Student: The target is a bacterial hemerythrin-like domain-containing protein: MKATEILMQEHRLIEQVLDCLEEAACRLDDGEEIEAEFFIDAAEFVAGFADGSHHRKEEDILFVAMTAKDMPADSGPVAVMLHEHEEGRRLTAAFRSAAEQMKTGDTSAAMDVIQNVLDYVNLLREHIIKEDNVLFPMADQLVTGDDMRVVSRKFEQALAEDEASGEIKRYQELALKLSTALSVVT

The starting nanobody, numbered sequentially, is: EVQLVESGGGTVQPGGSLRLSCEVSGTDDSYTILGWDRQAPGKQRELVATINSLDYETYADSVKGRFAISRDKDKNTVYLEMNNLKPEDTAVYYCDVKVLDIEVFEFSESWGQGTQVTVSS

Predicted complex (target, then binder):
């Protein structure tokens, strides 16, 4: 499977969690009770899967291959994607921190959870759209033949490490837990 | 300059149908995502449906199977067919466009003035 196709499949799981995050934030904003643990679990998925696995493959493998084909590293699409990865990390930390405060009974933290979650969801949805529809087609045009086979082999090695550690199964189960929690909450 | 002109809103009974239209100008050949957002009183604006330059469509879960987005490239017009309308669909519906500036790799977003859709019994 081509590296960009692997990343797009991972986007589908990330988008499921983004949908859960948005729904939970909207319910919280409407005055419904949502357990703080929901947002802490979502932050774990985001930091581990979306960032630690998915963005790591982009940053360490795909973007490196693109810049080796003369795409600028400090301006243009790659630089923008790297900046958005950093902003995503900041927002994840912020909504996790706010959720921890909410867990201790600080009801004012709920507004920070809502704002940072919605900012994260909006950022990541636009990020994914740019990757799926523009950046990844660019990557496929720039990195061809044997160079793309090298990229794909490095992706397979990274996935094998994640599989061997049990990380893939853990994050799939976590995404299901988030979706299930919203379905059974009354 | 990007300009958006919506039309087609109104009041309908539950189960009714409406078709929203939005005429779009000023996007040139850029990669674009056309869409509809809505904002109900006291709620945050939410995405309803999009259609991109490749005619790929997306829908919010709340409207899947009931709403259909489409476009007419010759008229530069995007449509939202809304069927089986429910009271919770009551909102101001905004046509929106996101245009990707390839040099800075960022979307610029523009919205129309909005059109009211009211579903009441």
């Amino acid at each position: 499977m081509k590296a960009t196709e692997i990343l797009m499949q991972e986007h589908r799981l990330i988008e499921q969690v983004l949908d859960c995050l948005e729904e939970a934030a909207c319910r919280l904003d409407d005055g419904e009770e949502i357990e703080a643990e929901f947002f802490i679990d979502a932050a774990e998925f985001v930091a581990g899967f979306a960032d630690g696995s998915h963005h790591r493959k982009e940053e360490d493998i795909l973007f490196v291959a693109m810049t080796a084909k003369d795409m600028p590293a400090d301006s243009g699409p790659v630089a923008v994607m790297l900046h958005e990865h950093e902003e995503g990390r900041r927002l994840t930390a912020a909504f996790r921190s706010a959720a921890e405060q909410m867990k201790t009974g600080d009801t004012s933290a709920a507004m920070d959870v809502i704002q940072n979650v919605l900012d994260y969801v909006n950022l990541l949805r636009e990020h994914i759209i740019k990757e799926d529809n523009v950046l990844f087609p660019m990557a496929d045009q720039l990195v061809t033949g044997d160079d793309m086979r090298v990229v794909s082999r490095k992706f397979e090695q990274a996935l094998a490490e994640d599989e061997a550690s049990g990380e893939i199964k853990r994050y799939q189960e976590l995404a299901l837990k988030l979706s299930t929690a919203l379905s059974v909450v009354t | 300059e990007v300009q958006l002109v919506e039309s087609g809103g109104g009041t309908v009974q539950p189960g009714g149908s409406l078709r929203l239209s939005c005429e779009v100008s000023g996007t040139d050949d850029s990669y674009t995502i056309l869409g509809w957002d809505r904002q109900a009183p006291g709620k945050q604006r939410e995405l309803v449906a999009t259609i991109n330059s490749l005619d790929y469509e997306t829908y919010a879960d709340s409207v899947k199977g009931r709403f259909a987005i489409s476009r007419d490239k010759d008229k530069n017009t995007v449509y939202l067919e809304m069927n089986n309308l429910k009271p919770e669909d009551t909102a101001v519906y905004y046509c929106d466009v996101k245009v990707l500036d390839i040099e800075v790799f960022e979307f610029s977003e523009s919205w129309g003035q909005g059109t009211q859709v009211t579903v009441s019994s």

Tutor: All structures and binding changes here are computed predictions, not measurements.

Student: The first mutant combines Tyr31Met and Phe105Tyr. The binder's Tyr31, in CDR1, hydrogen-bonds to target Asn133 and rests against it and Val134. Phe105, in CDR3, nestles among target Pro77, Val80, Met81, Lys130, Val134 and Leu135. Which binds more tightly, mutant or starting design?

Tutor: The starting design, by a wide predicted margin, so it remains the working design. The mutant has no reliable pose. A hydroxyl may suit Phe105's greasy surroundings poorly, but either swap could be responsible.

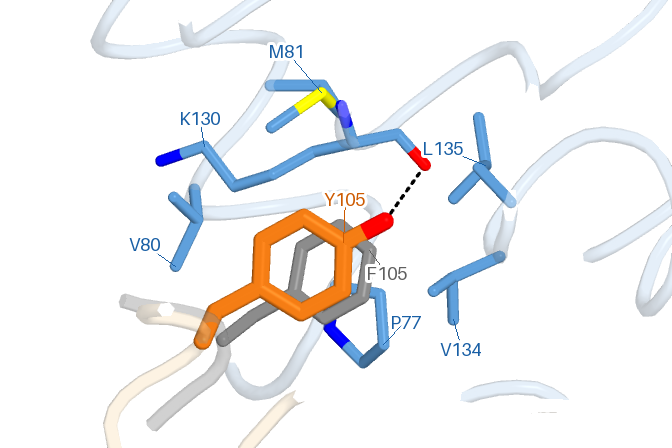
Phe105Tyr beside target Pro77, Val80, Met81 and Leu135, with the old side chain gray, the new one orange and target residues blue. In every panel, a dashed line is a polar contact in that particular model; a bond that most other predictions lack is treated as absent in the text.

Student: Evaluate Tyr31Phe alone, removing the hydroxyl from the ring beside target Asn133 and Val134: better, worse or equivalent?

Tutor: A better predicted binder, and the new working design. Phe31 keeps both neighbors and adds target Ile129. It loses its hydrogen bond to Asn133, as does binder Asn52, while binder Leu54 settles against that residue. Nonpolar packing apparently outweighs those bonds.

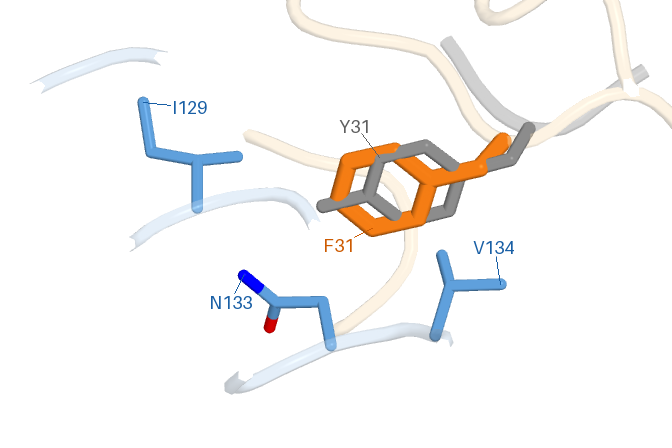
Tyr31Phe near target Ile129, Asn133 and Val134.

Student: Next come Leu54Phe, in CDR2 against target Asn133, and Phe105Leu, in the hydrophobic patch around target Met81. What happens to binding?

Tutor: Decline, and a steep predicted one, so neither is adopted. No dependable pose emerges, leaving no contacts to show which swap matters.

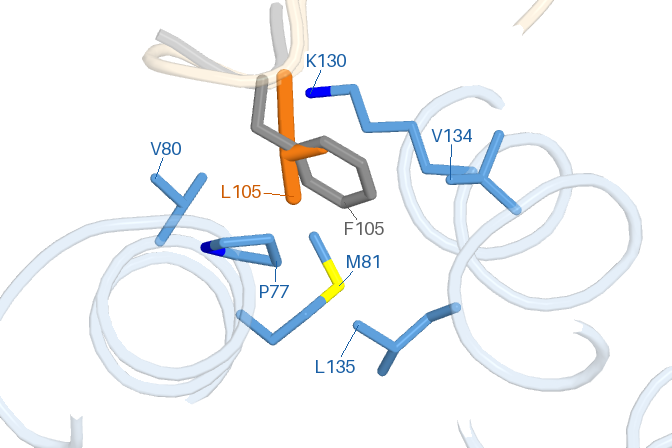
Phe105Leu amid target Pro77, Val80, Met81 and Leu135.

Student: Would you keep or drop Phe31His, Glu106Asp and Phe107Leu? Phe31 touches target Ile129, Asn133 and Val134. In CDR3, Glu106 grazes target Lys130, and Phe107 lies on Glu126, Ile129 and Lys130.

Tutor: Drop them; predicted binding suffers. The pose shifts, His31 only brushes Val134, and Asp106 sits near the like-charged Glu126, which loses its salt bridge with binder Lys98. Leu107 retains the old contacts, so the trouble may lie with the other swaps.

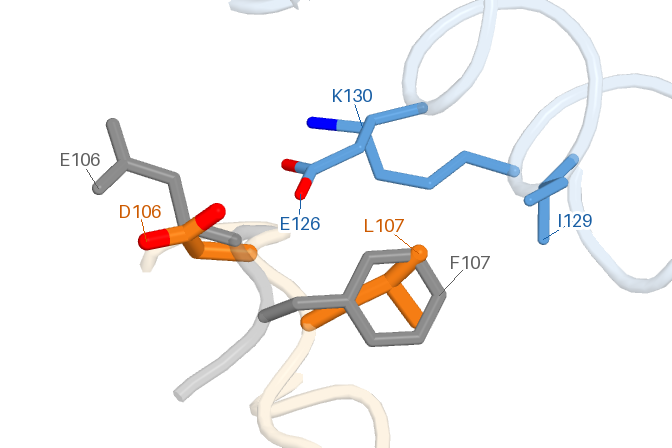
Phe107Leu and Glu106Asp near target Glu126, Ile129 and Lys130.

Student: Take Phe31Pro with Asn52Pro, replacing that same ring and a CDR2 residue that skims target Asn133. Does the mutant or the working design bind more tightly?

Tutor: The working design is predicted to, and it stays. Pro31 touches only target Val134, and Pro52 makes no lasting contact. Proline probably lacks the ring's reach, and may also distort the loops.

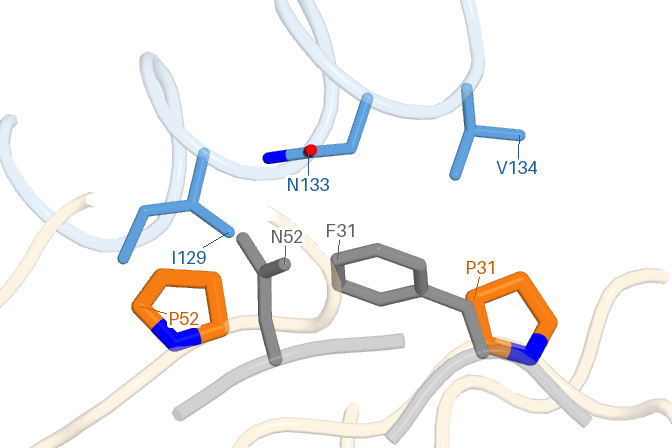
Phe31Pro and Asn52Pro beside target Ile129, Asn133 and Val134.

Student: How does Leu54Asn with Phe105Leu rate? Leu54 leans on target Asn133, and Phe105 fills its hydrophobic patch.

Tutor: A worse binder in the model, so it is discarded. The pose moves, and Asn54 meets target Pro137. Leu105 keeps the backbone hydrogen bond that Phe105 makes to target Lys130, but loses Val134 and Leu135, suggesting leucine underfills the patch.

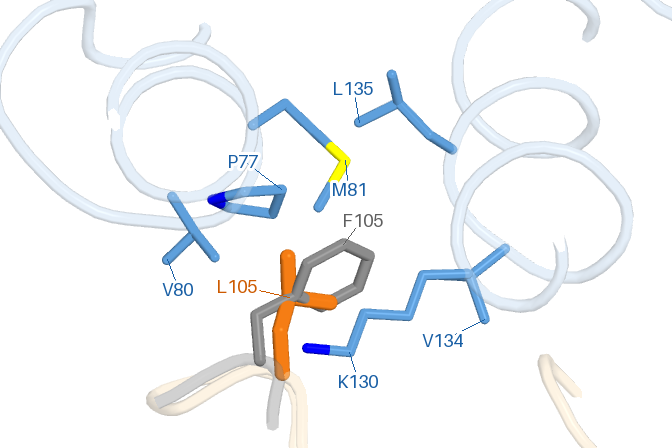
Phe105Leu with target Met81, Lys130, Val134 and Leu135.

Student: Now Leu54Phe with Tyr56Gln, both in CDR2. Leu54 contacts target Asn133, while Tyr56 has no consistent partner. A verdict on the effect?

Tutor: Improvement, as predicted, and both join the working design. Phe54 lies against target Pro137 and Gln141, Gln56 lightly touches Asp132, Asn133 and Pro137, and binder Asn52 regains its hydrogen bond to Asn133. The ring plausibly covers more helix surface, though the credit is shared. This also casts suspicion on Phe105Leu in the earlier pairing with Leu54Phe.

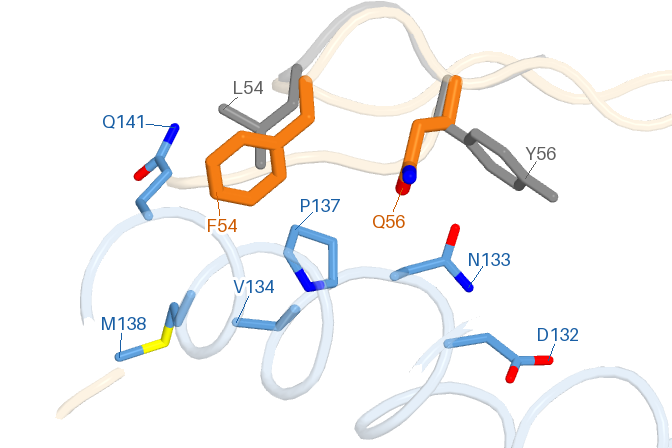
Leu54Phe and Tyr56Gln near target Asn133, Pro137 and Gln141, with the old binder laid onto the new pose.

Student: In CDR3, Leu100 rests on target Val134 and Ile102 has no regular contact. Keep or drop Leu100Ile with Ile102Pro?

Tutor: Keep them; modelled binding improves. Ile100 merely grazes Val134 and Pro102 grazes target Pro77, while binder Phe54 gains Val134. These contacts explain little, though proline might steady the loop.

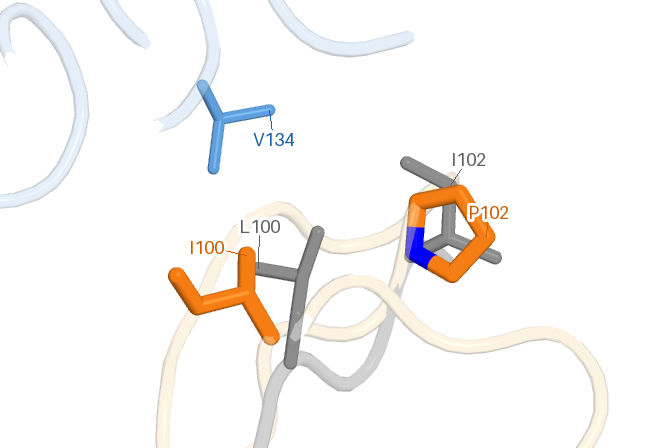
Leu100Ile and Ile102Pro with target Val134.

Student: Compare Phe31Val plus Phe105Leu with the working design. Phe31 now lies on target Val134 and Met138, and Phe105 occupies its usual patch. Which binds more tightly?

Tutor: The working design, by far in the prediction, so both phenylalanines stay. Val31 loses Met138, Leu105 loses target Leu135, and binder Phe54 slips off Val134. Both replacements are hydrophobic, so size and shape seem to matter too.

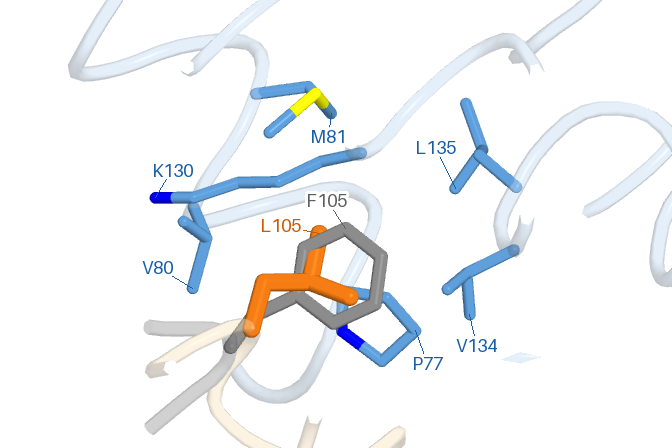
Phe105Leu among target Pro77, Val80, Met81 and Leu135.

Student: Is Phe31Leu with Phe54Met better, worse or equivalent? Phe31 covers target Val134 and Met138, and Phe54 spans Val134, Pro137 and Gln141.

Tutor: A much worse predicted binder, and not carried forward. Leu31 hardly reaches Val134, and Met54 holds only Pro137. Flat rings probably cover this stretch of helix better than aliphatic chains do.

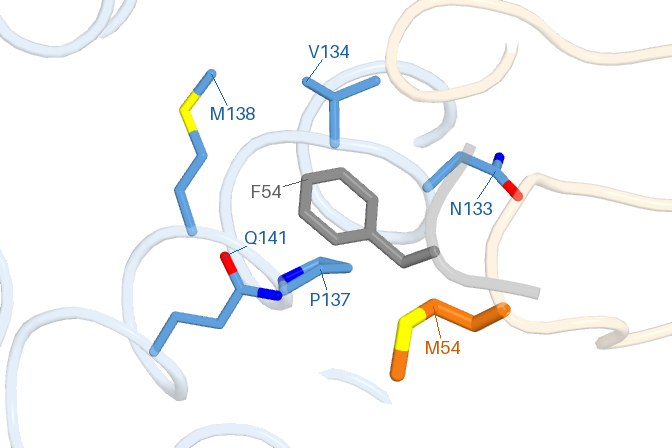
Phe54Met near target Val134, Pro137 and Gln141.

Student: Consider Phe105Leu, Glu106Leu and Phe107Gln. Phe105 sits in its patch, Glu106 forms a salt bridge with target Lys130 but lies near the like-charged Glu84 and Glu126, and Phe107 touches Glu126, Ile129 and Lys130. The effect?

Tutor: Decline, says the prediction, so the working design stands. Leu105 loses target Met81, Val134 and Leu135, Leu106 finds no stable partner, and Gln107 keeps only Glu126. Lost packing and the missing salt bridge likely outweigh any relief from repulsion.

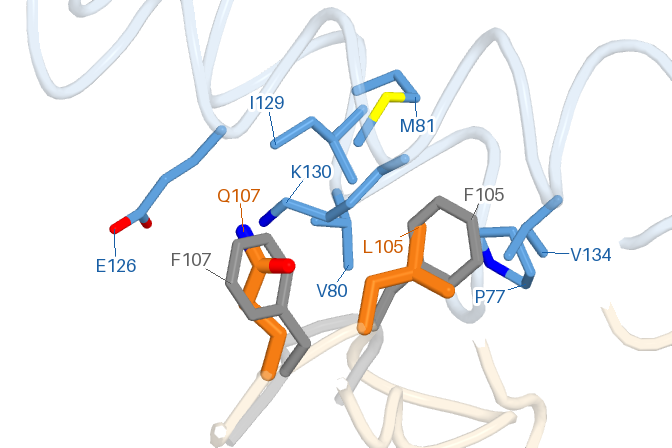
Phe105Leu and Phe107Gln near target Met81, Glu126, Ile129 and Lys130.

Student: Asn52 hydrogen-bonds to target Asn133, and Ile100 just reaches Val134. Would you keep Asn52Val with Ile100Gln?

Tutor: Drop them; predicted binding suffers badly, and the pose is uncertain. Valine's side chain cannot make that hydrogen bond, and glutamine brings polarity to a nonpolar spot. Either might be the cause.

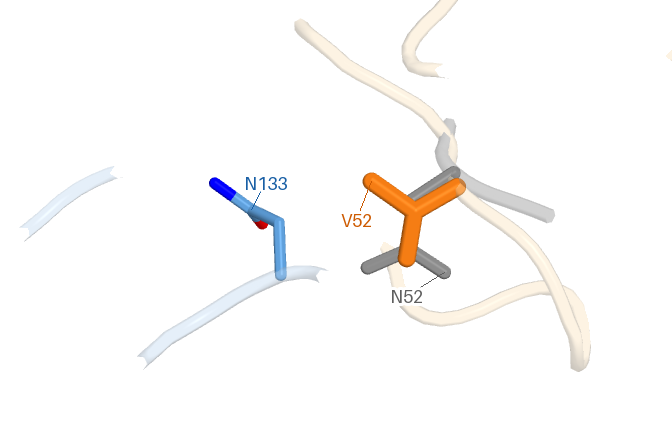
Asn52Val beside target Asn133.

Student: Then Asp101Pro, Val104Ser and Phe107Leu, all in CDR3. Asp101 has no persistent contact, Val104 brushes target Val80, and Phe107 lies on Glu126, Ile129 and Lys130. Which binds more tightly, mutant or working design?

Tutor: The mutant is predicted to, and it becomes the working design. Pro101 stays clear of the target, Ser104 still brushes Val80, and Leu107 keeps Ile129 and Lys130. Elsewhere, binder Asn52 adds a hydrogen bond to the Asn133 backbone, Phe54 gains Met138, and Ile100 gains Lys130. Binder Glu106 loses both its salt bridge and its repulsive neighbors. The loop may seat better, but no single swap can be credited.

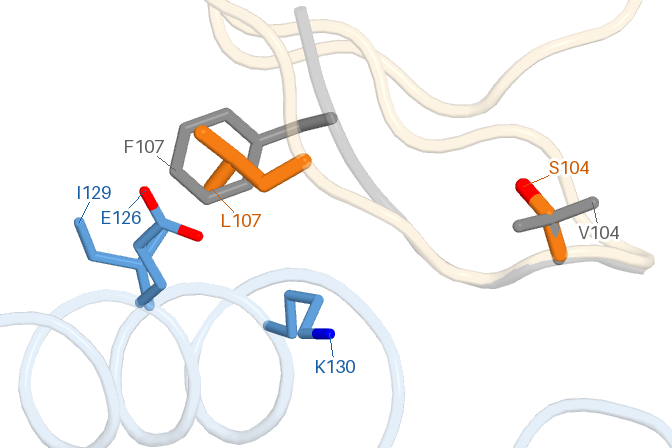
Phe107Leu and Val104Ser, with target Glu126, Ile129 and Lys130.

Student: Evaluate Phe54Ile alone. The ring currently spans target Val134, Pro137, Met138 and Gln141.

Tutor: A worse binder, by prediction, so Phe54 stays. Ile54 touches only Pro137, and binder Asn52 loses its bond to the target Asn133 backbone. This isolated swap supports the idea that the ring's breadth matters.

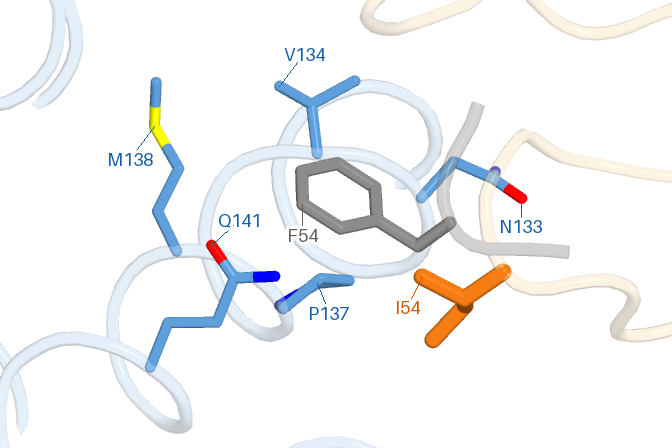
Phe54Ile beside target Val134, Pro137, Met138 and Gln141.

Student: What is your word for Phe31Pro, Phe54Pro and Ser104Gly? Both rings touch target Val134 and Met138, Phe54 also reaches Pro137 and Gln141, and Ser104 skims Val80.

Tutor: Decline, in the model, so none is kept. Pro31 retains only Val134 and Pro54 only Pro137, while Gly104 still skims Val80. Binder Pro102 picks up Met138, but that apparently cannot replace the rings.

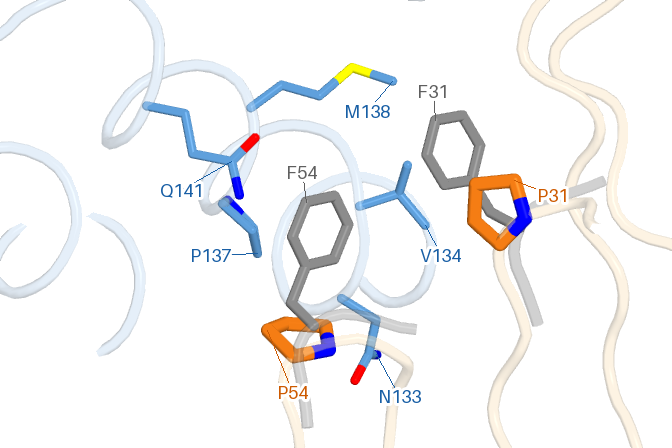
Phe54Pro and Phe31Pro near target Val134, Pro137 and Met138.

Student: Ile33, in CDR1, sits against target Asn133. Keep or drop Ile33Trp?

Tutor: Drop it; computed binding falls sharply. Despite its size, Trp33 makes only glancing contact with Asn133, and binder Asn52 loses its bond to that residue's backbone. Tryptophan is probably too bulky here.

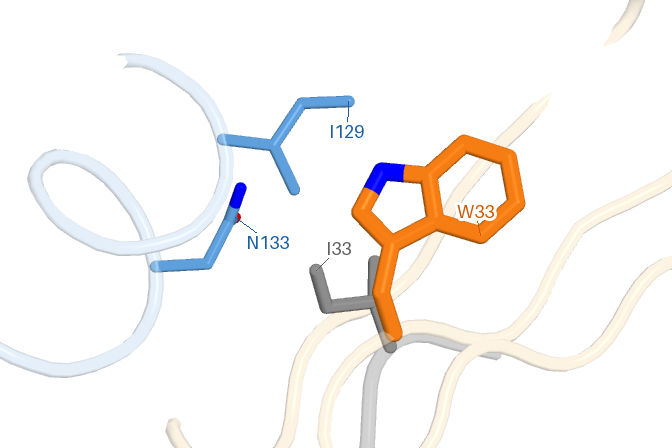
Ile33Trp near target Ile129 and Asn133.

Student: Compare Phe54Leu, Ile100Asp and Leu107Tyr with the working design. Phe54 covers target Val134, Pro137, Met138 and Gln141, Ile100 touches Lys130, and Leu107 touches Ile129 and Lys130. Which binds more tightly?

Tutor: The working design, with a large predicted lead. The mutant cannot be placed with confidence. Losing the ring at 54 and putting a charge at 100 are plausible causes, but the swaps cannot be separated.

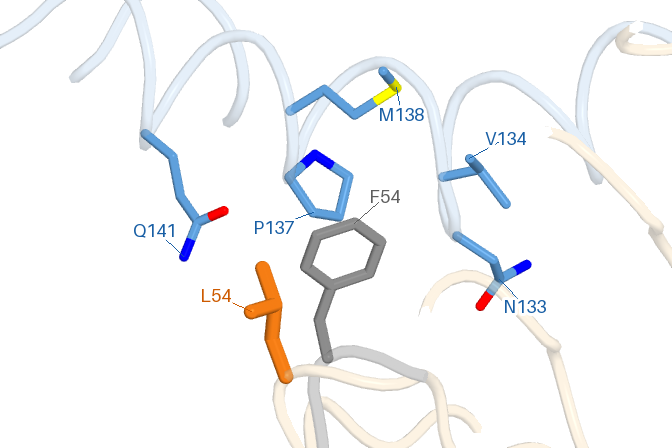
Phe54Leu beside target Val134, Pro137, Met138 and Gln141.

Student: Which design is best overall?

Tutor: The working design, carrying Tyr31Phe, Leu54Phe, Tyr56Gln, Leu100Ile, Asp101Pro, Ile102Pro, Val104Ser and Phe107Leu. It is predicted to bind far better than the start, with a confidently modelled interface: EVQLVESGGGTVQPGGSLRLSCEVSGTDDSFTILGWDRQAPGKQRELVATINSFDQETYADSVKGRFAISRDKDKNTVYLEMNNLKPEDTAVYYCDVKVIPPESFELSESWGQGTQVTVSS

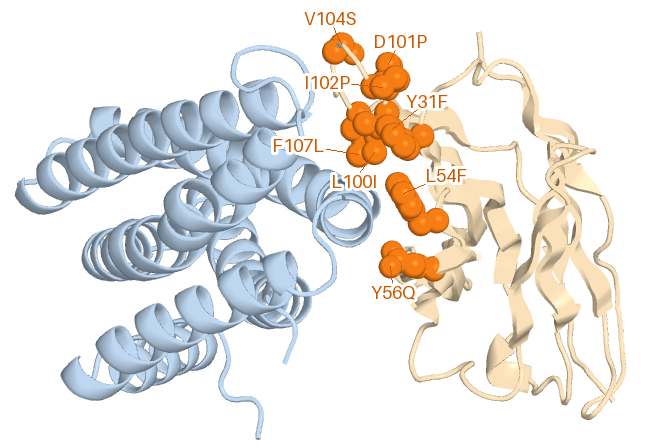
The final complex, with the target pale blue, the binder pale orange and side chains changed from the start as orange spheres.

Student: What does this target want from a binder?

Tutor: The predictions favor broad nonpolar coverage of its helices by three phenylalanines. Binder Phe31 covers target Val134 and Met138, and Phe54 extends that coverage to Pro137 and Gln141. Phe105 fills the patch of Pro77, Val80, Met81, Val134 and Leu135, while its backbone bonds to Lys130. Every mutant replacing Phe105 fares worse, though each carries other swaps.

Around the rings, they favor binder Asn52 hydrogen-bonding to target Asn133, with the modestly sized Ile33 alongside. Binder Lys98 rests on target Ile129, aliphatic Ile100 on Lys130, and Leu107 on both. Prolines at binder positions 101 and 102 appear in improved mutants despite little direct contact.

They disfavor smaller or more polar replacements for the three rings, tryptophan at 33 and, less certainly, polar or charged side chains at 100 or losing the asparagine at 52.